Mutations in a nanobody modelled against a ribonuclease P protein

The target was the protein component of ribonuclease P, the enzyme that trims the 5′ leader from precursor tRNA, from a bacterium of the Parcubacteria group.

Target sequence: MSPVIARLSGEHNFLNIYRHGRRFKTSVAQLAYLRLKSEPTRVAVVVSKKISNLATKRNLYKRRLWACLRQQRQLLPVKGYNVIITALPAIKNLTYQELNREIEGLIAKLK

Starting nanobody (VHH) sequence: QVQLVETGGGLVQPGGSLRLSCTASGFISSLSIMNWVRQAPGKGLEWLSGITVAFGDTYYADSVKGRFTISRDNAKNTLYLQMNSLQPDDTAVYFCAKLPLPLFFFIGDPSLFDYWGQGTQVTVSS

A model of the two together, with the target as the first chain:
């Protein structure tokens, strides 16, 4: 069974993660997360305008990140996390396989 | 759309103090960090200090820690930089600039700041 990855939204949820959560970065992406008691894991993907002023390009990078997350979903904890993944400018230089390895490494930080 | 306007620059003697202001027009999201950056003549951009809009947490470059104080008045949508013990090498154009909070790990990298003011000149000279 392949459950859909629940989406994170809401300004207060984002603020709570950045205030009280943990953060890790690589050269291409940033992970921020907050541990929850028993709620479903929820994920947001953020792409800064600094990566591209073009919405179509930002949506492309979002789609690539989501594809990697879905491919790696068996590693994602089913419950217990609010997660934000933020793309950085260097993400433009990665192949899909390189991006997938980066996302796997970020998911491994959730403990 | 956000516009940032710096004021309060000028000429000051070594050892003196100066307070810069940056007033924002338009909406500043609580998911923002507001920053001060300077550019000395012939030099690159140097990040000085930042403050989170939502929390008021402050951050400083080592070069100004202890001499400069960042603060923000949410009601007036205004960012401040109190500069004490000024020396001639503090002479620069000072800018305020905005960083999205999701990019916090890169607070010291002005290339990621999305909105900038026009700058205000500070000159420290006897």
């Amino acid at each position: 069974m392949s459950p859909v990855i629940a989406r994170l939204s809401g300004e207060h949820n984002f603020l709570n993660i950045y205030r009280h959560g943990r953060r890790f970065k690589t050269s291409v992406a940033q992970l921020a997360y907050l541990r929850l008691k028993s709620e479903p894991t929820r994920v947001a993907v953020v792409v800064s305008k600094k990566i591209s002023n073009l919405a179509t390009k930002r949506n492309l990078y979002k789609r690539r990140l989501w594809a990697c997350l879905r491919q790696q979903r068996q590693l994602l904890p089913v419950k217990g996390y609010n997660v934000i993944i933020t793309a950085l400018p260097a993400i433009k230089n990665l192949t899909y396989q390189e991006l997938n390895r980066e996302i796997e490494g970020l998911i491994a930080k959730l403990k | 759309q956000v516009q940032l306007v710096e004021t309060g620059g000028g000429l000051v003697q070594p050892g003196g103090s100066l307070r810069l202001s940056c007033t924002a027009s338009g909406f500043i999201s609580s998911l923002s960090i507001m920053n001060w950056v300077r550019q000395a003549p012939g030099k690159g951009l140097e990040w000085l200090s930042g403050i989170t809009v939502a929390f008021g947490d402050t951050y400083y470059a080592d070069s100004v820690k202890g001499r400069f104080t960042i603060s923000r008045d949410n009601a007036k949508n205004t960012l401040y930089l109190q500069m004490n013990s000024l020396q001639p090498d503090d002479t620069a154009v000072y800018f305020c600039a905005k960083l999205p909070l999701p990019l916090f790990f890169f607070i010291g990298d002005p290339s990621l700041f999305d909105y900038w003011g026009q700058g205000t000149q500070v000159t420290v000279s006897s």

The site on the target comprised helical residues (E11, F14, L15, Y18, R19, K50 and P89), strand residues (R23, F24, K25, Q30, V46 and T86) and the loop residues S48 and L88. Numbering runs sequentially along each chain and follows no antibody scheme. All structures and effects on binding described here came from computation, and none was measured. Each variant was compared with the parent sequence, meaning the best design up to that point.

The first variant carried L99H in CDR3. The starting nanobody could not be placed reliably on the target, so L99 had no assignable partners. The mutation was predicted to be harmful. It exchanged an aliphatic side chain for a polar ring, but the variant's placement was also uncertain and offered no structural explanation.

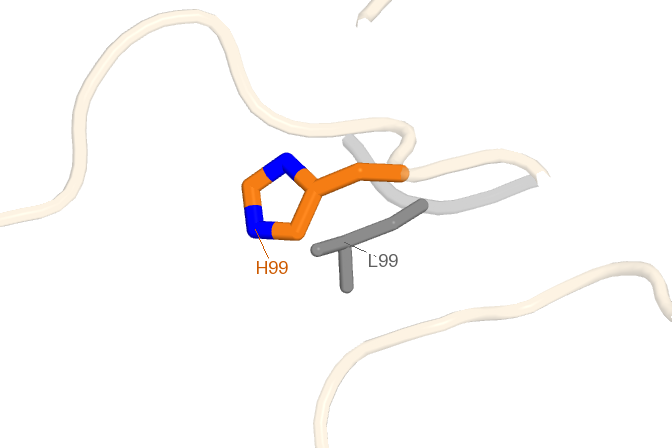
L99H is shown with no target residue near enough to draw; close-ups show the old side chain in gray, the new one in orange and any target residues in blue. In every panel, a dashed line is a polar contact in that particular model; the text follows the consensus of the predictions, so the two can differ.

L31K put a positive charge in CDR1, replacing a leucine whose contacts were unknown. This variant underperformed in silico. The lysine could not be located with confidence either, leaving open whether the added charge or the lost leucine mattered.

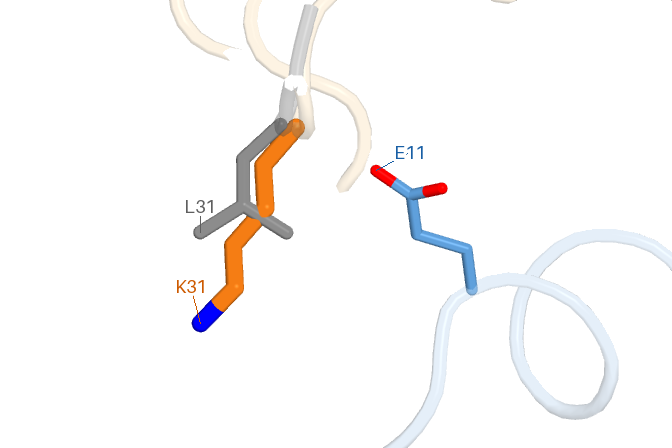
L31K is shown near target E11, with the parent superimposed on the variant's pose.

In CDR3, P102K exchanged a rigid proline, with no established partners, for a flexible, charged lysine. The modelled interface deteriorated, and no dependable binding geometry emerged to show why.

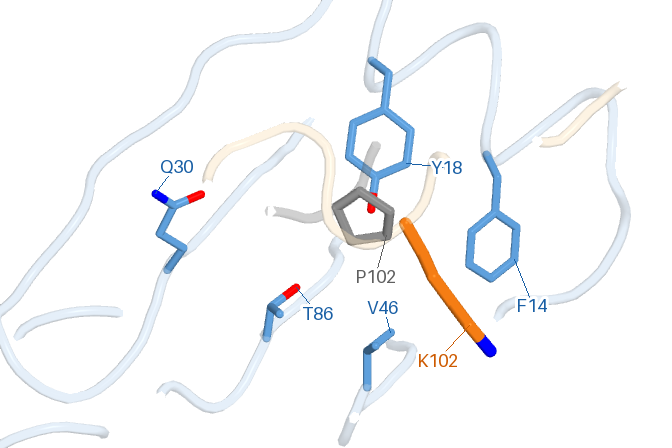
P102K is shown among target F14, Y18, Q30, V46 and T86.

A54W replaced a CDR2 methyl group, in undefined surroundings, with a bulky indole. The change was expected to hurt binding. Such an increase in size can cause crowding, although the model was too uncertain to demonstrate it.

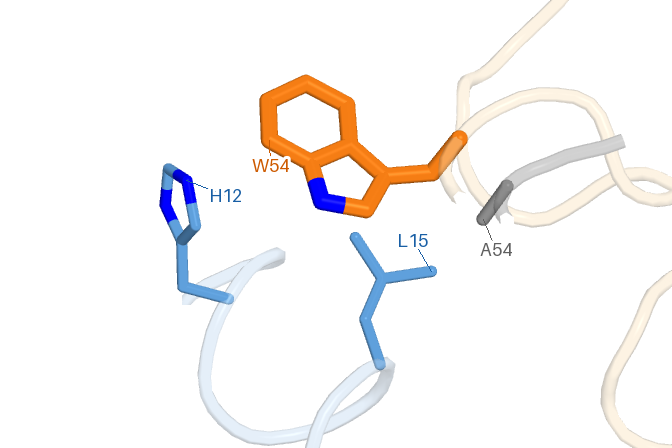
A54W is shown beside target H12 and L15.

L31R substituted arginine for the unplaced CDR1 leucine and was predicted to be harmful. No contacts could be assigned, but the agreement with L31K suggested that a long, cationic side chain suited this position poorly.

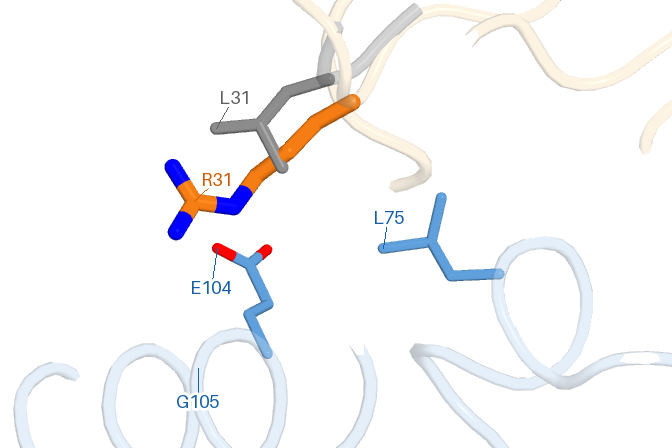
L31R is shown with target L75, E104 and G105, the parent overlaid on the variant's pose.

A54M/L103Q lengthened a CDR2 side chain and made a CDR3 side chain polar, at positions without known partners. The pair underperformed in silico. The complex remained ill defined, and the effect could not be divided between the two mutations.

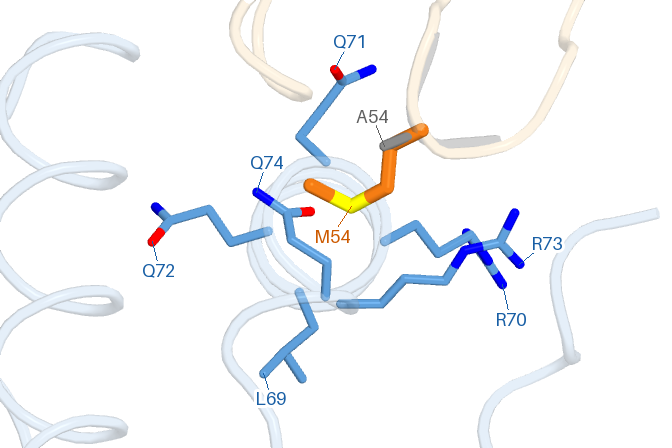
A54M is shown near target residues L69 to Q74, with the parent superimposed on the variant's pose.

D57L replaced a CDR2 aspartate, whose contacts were undetermined, with a hydrophobic residue of similar size. The modelled interface deteriorated. Losing a negative charge may be unfavorable against so basic a target, though no reliable pose was available to support that inference.

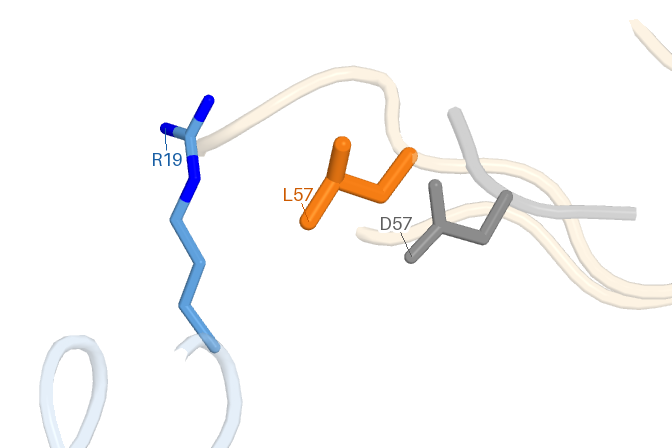
D57L is shown next to target R19.

L103N placed a small amide in CDR3, where the leucine's environment was unresolved. It was expected to hurt binding. The asparagine's partners were equally unclear, but the result was compatible with a preference for a nonpolar residue here.

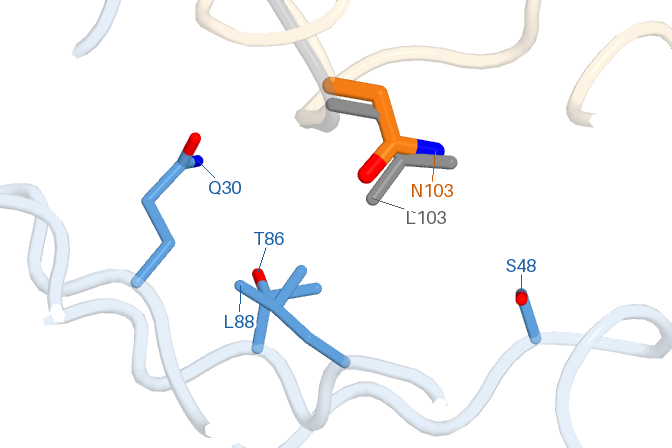
L103N is shown with target Q30, S48, T86 and L88.

F55E turned a CDR2 aromatic residue with no assigned contacts into an acid. The mutation was predicted to be harmful. Although the docking stayed uncertain, this suggested that a charge complementary to the target could not make up for the ring.

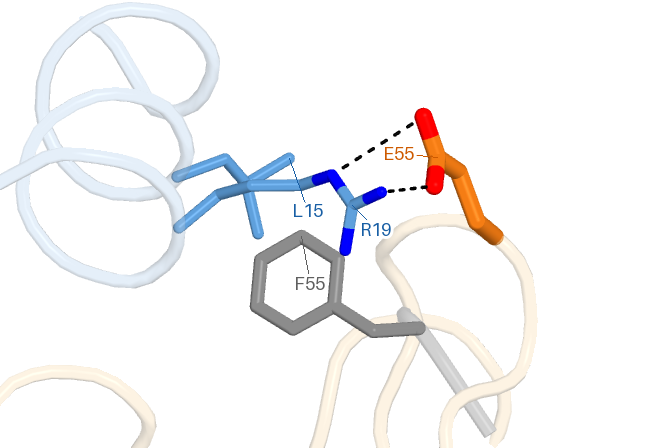
F55E is shown beside target L15 and R19.

L103S/F105K replaced two hydrophobic CDR3 residues, neither reliably positioned, with a hydroxyl-bearing and a basic one. The variant underperformed in silico and gave no trustworthy pose. Loss of nonpolar surface was a plausible cause, but neither mutation was tested alone.

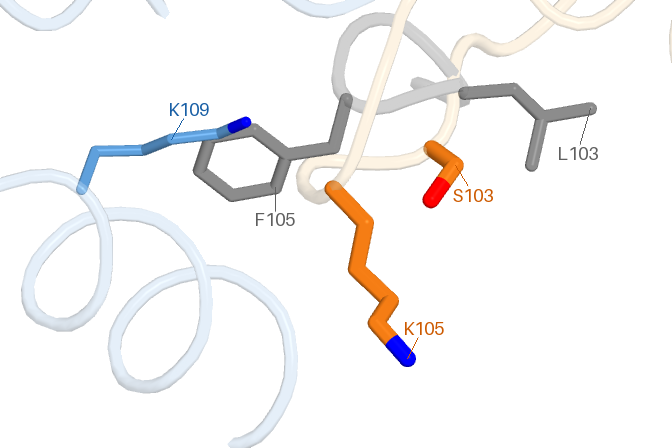
L103S/F105K is shown with target K109, the parent overlaid on the variant's pose.

D57L/L112V combined removal of the CDR2 carboxylate with shortening of a CDR3 leucine, again without known contacts. The modelled interface deteriorated, and its geometry remained unsettled. Because D57L had been unfavorable by itself, little could be concluded about valine at position 112.

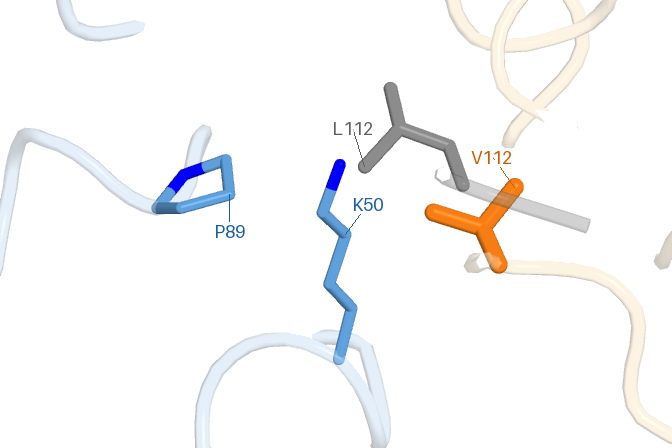
L112V is shown near target K50 and P89.

L31V kept the CDR1 residue aliphatic but shortened it, in a parent whose contacts were still undefined. It was expected to hurt binding. No firm pose accounted for this, but with lysine, arginine and valine all ranking below leucine, shape appeared to matter as well as hydrophobicity.

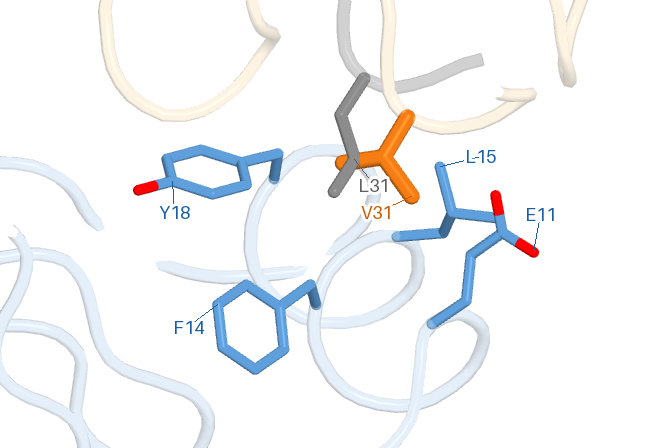
L31V is shown among target E11, F14, L15 and Y18.

S30R replaced the neighboring CDR1 serine, which had no identifiable partner, with arginine. The modelled interface improved, and this variant became the parent sequence. The nanobody now adopted a credible pose, in which R30 lay against target L15. The long arginine side chain may have covered a hydrophobic patch beyond the reach of serine, although that contact alone hardly explained why the whole complex became better defined.

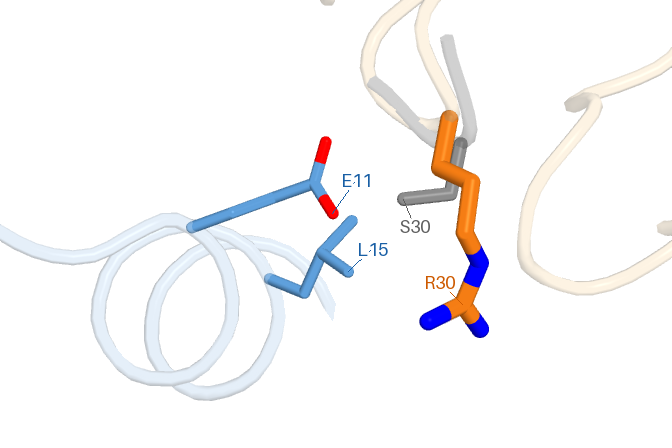
S30R is shown with target E11 and L15.

P102F/F106V altered two CDR3 positions. In the parent, P102 rested on target Y18 and made a backbone hydrogen bond to target Q30, while F106 contacted target K25 and L88. The double mutant outperformed its parent in silico, and both mutations were carried forward with S30R. F102 kept the backbone hydrogen bond and packed against target V46 and T86 instead of Y18. The smaller V106 retained K25 but gave up L88.

Contacts also shifted elsewhere. Binder L31 moved from target Y18 to E11, and binder T52 and F55 came against Y18. Binder R30 lost its contact with target L15, and binder L101 its contact with target V46. A phenyl ring could plausibly cover the branched valine and threonine side chains of the target's strands better than proline, but neither mutation was isolated, so the gain belonged to the pair.

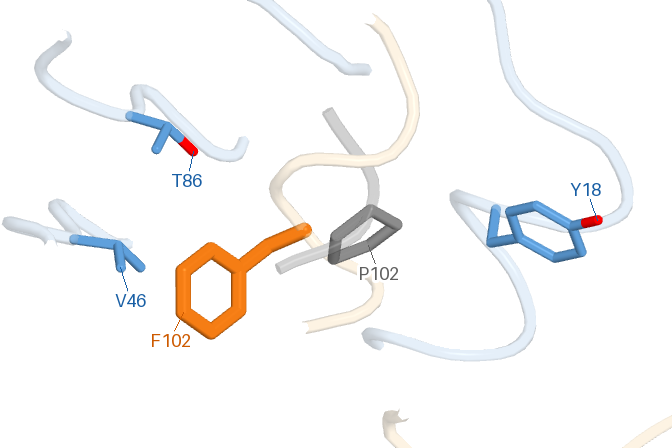
P102F is shown with target Y18, V46 and T86.

A54W was then made in this new background, where A54 touched target L15. It was predicted to be harmful, as it had been in the starting sequence, and was not retained. W54 still met L15, and binder F102 gained contacts with target F14, Y18 and I84. However, target Y18 lost its packing with binder T52 and F55 and its hydrogen bond with binder Y59. The indole probably displaced CDR2 from the helix. A need for a small residue at position 54 would fit both tryptophan results and was consistent with A54M/L103Q.

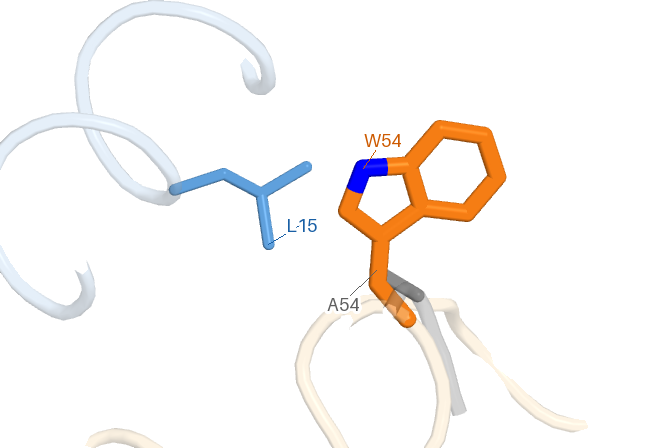
A54W is shown against target L15.

Y59H changed the CDR2 tyrosine that was hydrogen bonded to target Y18. The mutation was predicted to be harmless but brought no clear benefit, so the parent sequence kept Y59. The shorter histidine only grazed Y18, which implied that this hydrogen bond contributed little and that its loss was unlikely to be the main cost of A54W.

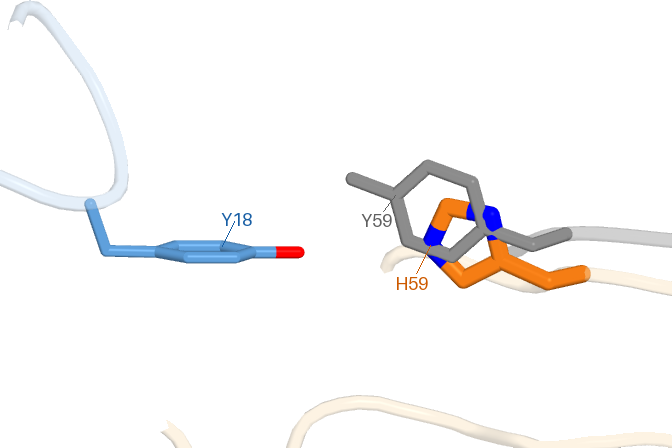
Y59H is shown near target Y18.

L112Y introduced a phenol ring in CDR3, where leucine lay against target K50 and P89. The modelled interface improved greatly, and the mutation was kept. Y112 engaged the same two residues, and its broad, flat ring may have fitted the proline ring and the lysine methylenes more fully. Elsewhere in CDR3, L103 gained contact with target S48 and F104 with target R23, suggesting that the whole loop sat more closely. Binder R30 returned to target L15, giving up the packing and salt bridge it had made with target E11 in the parent, and binder T52 left target Y18. Those interactions were apparently dispensable in this arrangement.

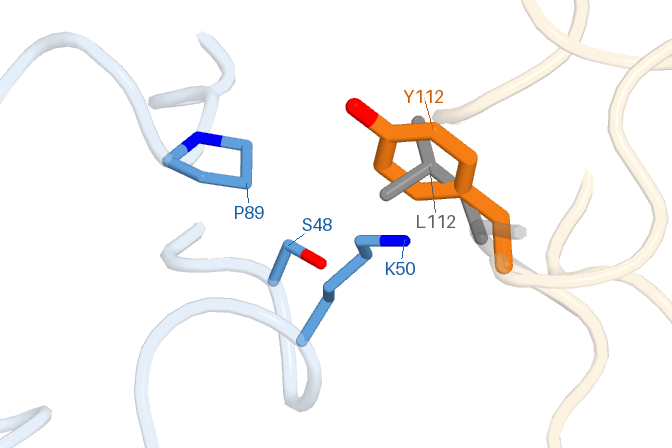
L112Y is shown with target S48, K50 and P89.

The best design overall was therefore S30R/P102F/F106V/L112Y, which far outperformed the starting nanobody in silico and had a confidently predicted interface.

Final sequence: QVQLVETGGGLVQPGGSLRLSCTASGFISRLSIMNWVRQAPGKGLEWLSGITVAFGDTYYADSVKGRFTISRDNAKNTLYLQMNSLQPDDTAVYFCAKLPLFLFFVIGDPSYFDYWGQGTQVTVSS

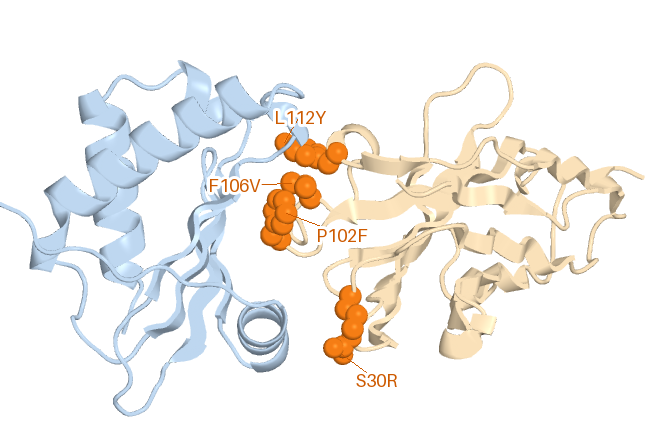
The final complex is shown with the target in pale blue, the binder in pale orange and the side chains of S30R/P102F/F106V/L112Y as orange spheres.

Taken together, the predictions favored a binder that covered the target's helical face with CDR1 and CDR2, mostly through nonpolar packing. In CDR1 this meant arginine at position 30, reaching target L15, and leucine at 31, against target E11, F14 and L15. In CDR2 it meant a small residue at 54 beside target L15, an aromatic ring at 55 across target L15, Y18 and R19, and an acid at 57 to form a salt bridge with R19. These final contacts offered a likely, if retrospective, explanation for the results at positions 31, 55 and 57.

In CDR3, the predictions favored a hydrophobic, largely aromatic stretch running from that helix onto the strands. Binder L101 met target Y18, and F102, introduced together with V106, covered target V46 and T86 while its backbone bonded to Q30. Binder L103 lay on target S48, F104 on target R23, and F105 across target R23, F24, K25 and Q30, although L101 and F104 were never varied. The largest predicted gain came from tyrosine at 112 against target K50 and P89, next to a hydrogen bond from binder S111 to K50. Position 59 tolerated histidine. The models disfavored a positive charge or a shorter side chain at 31, bulk at 54, glutamate at 55, leucine in place of the acid at 57, histidine at 99, lysine at 102 and polar replacements at 103, whether alone or paired with lysine at 105.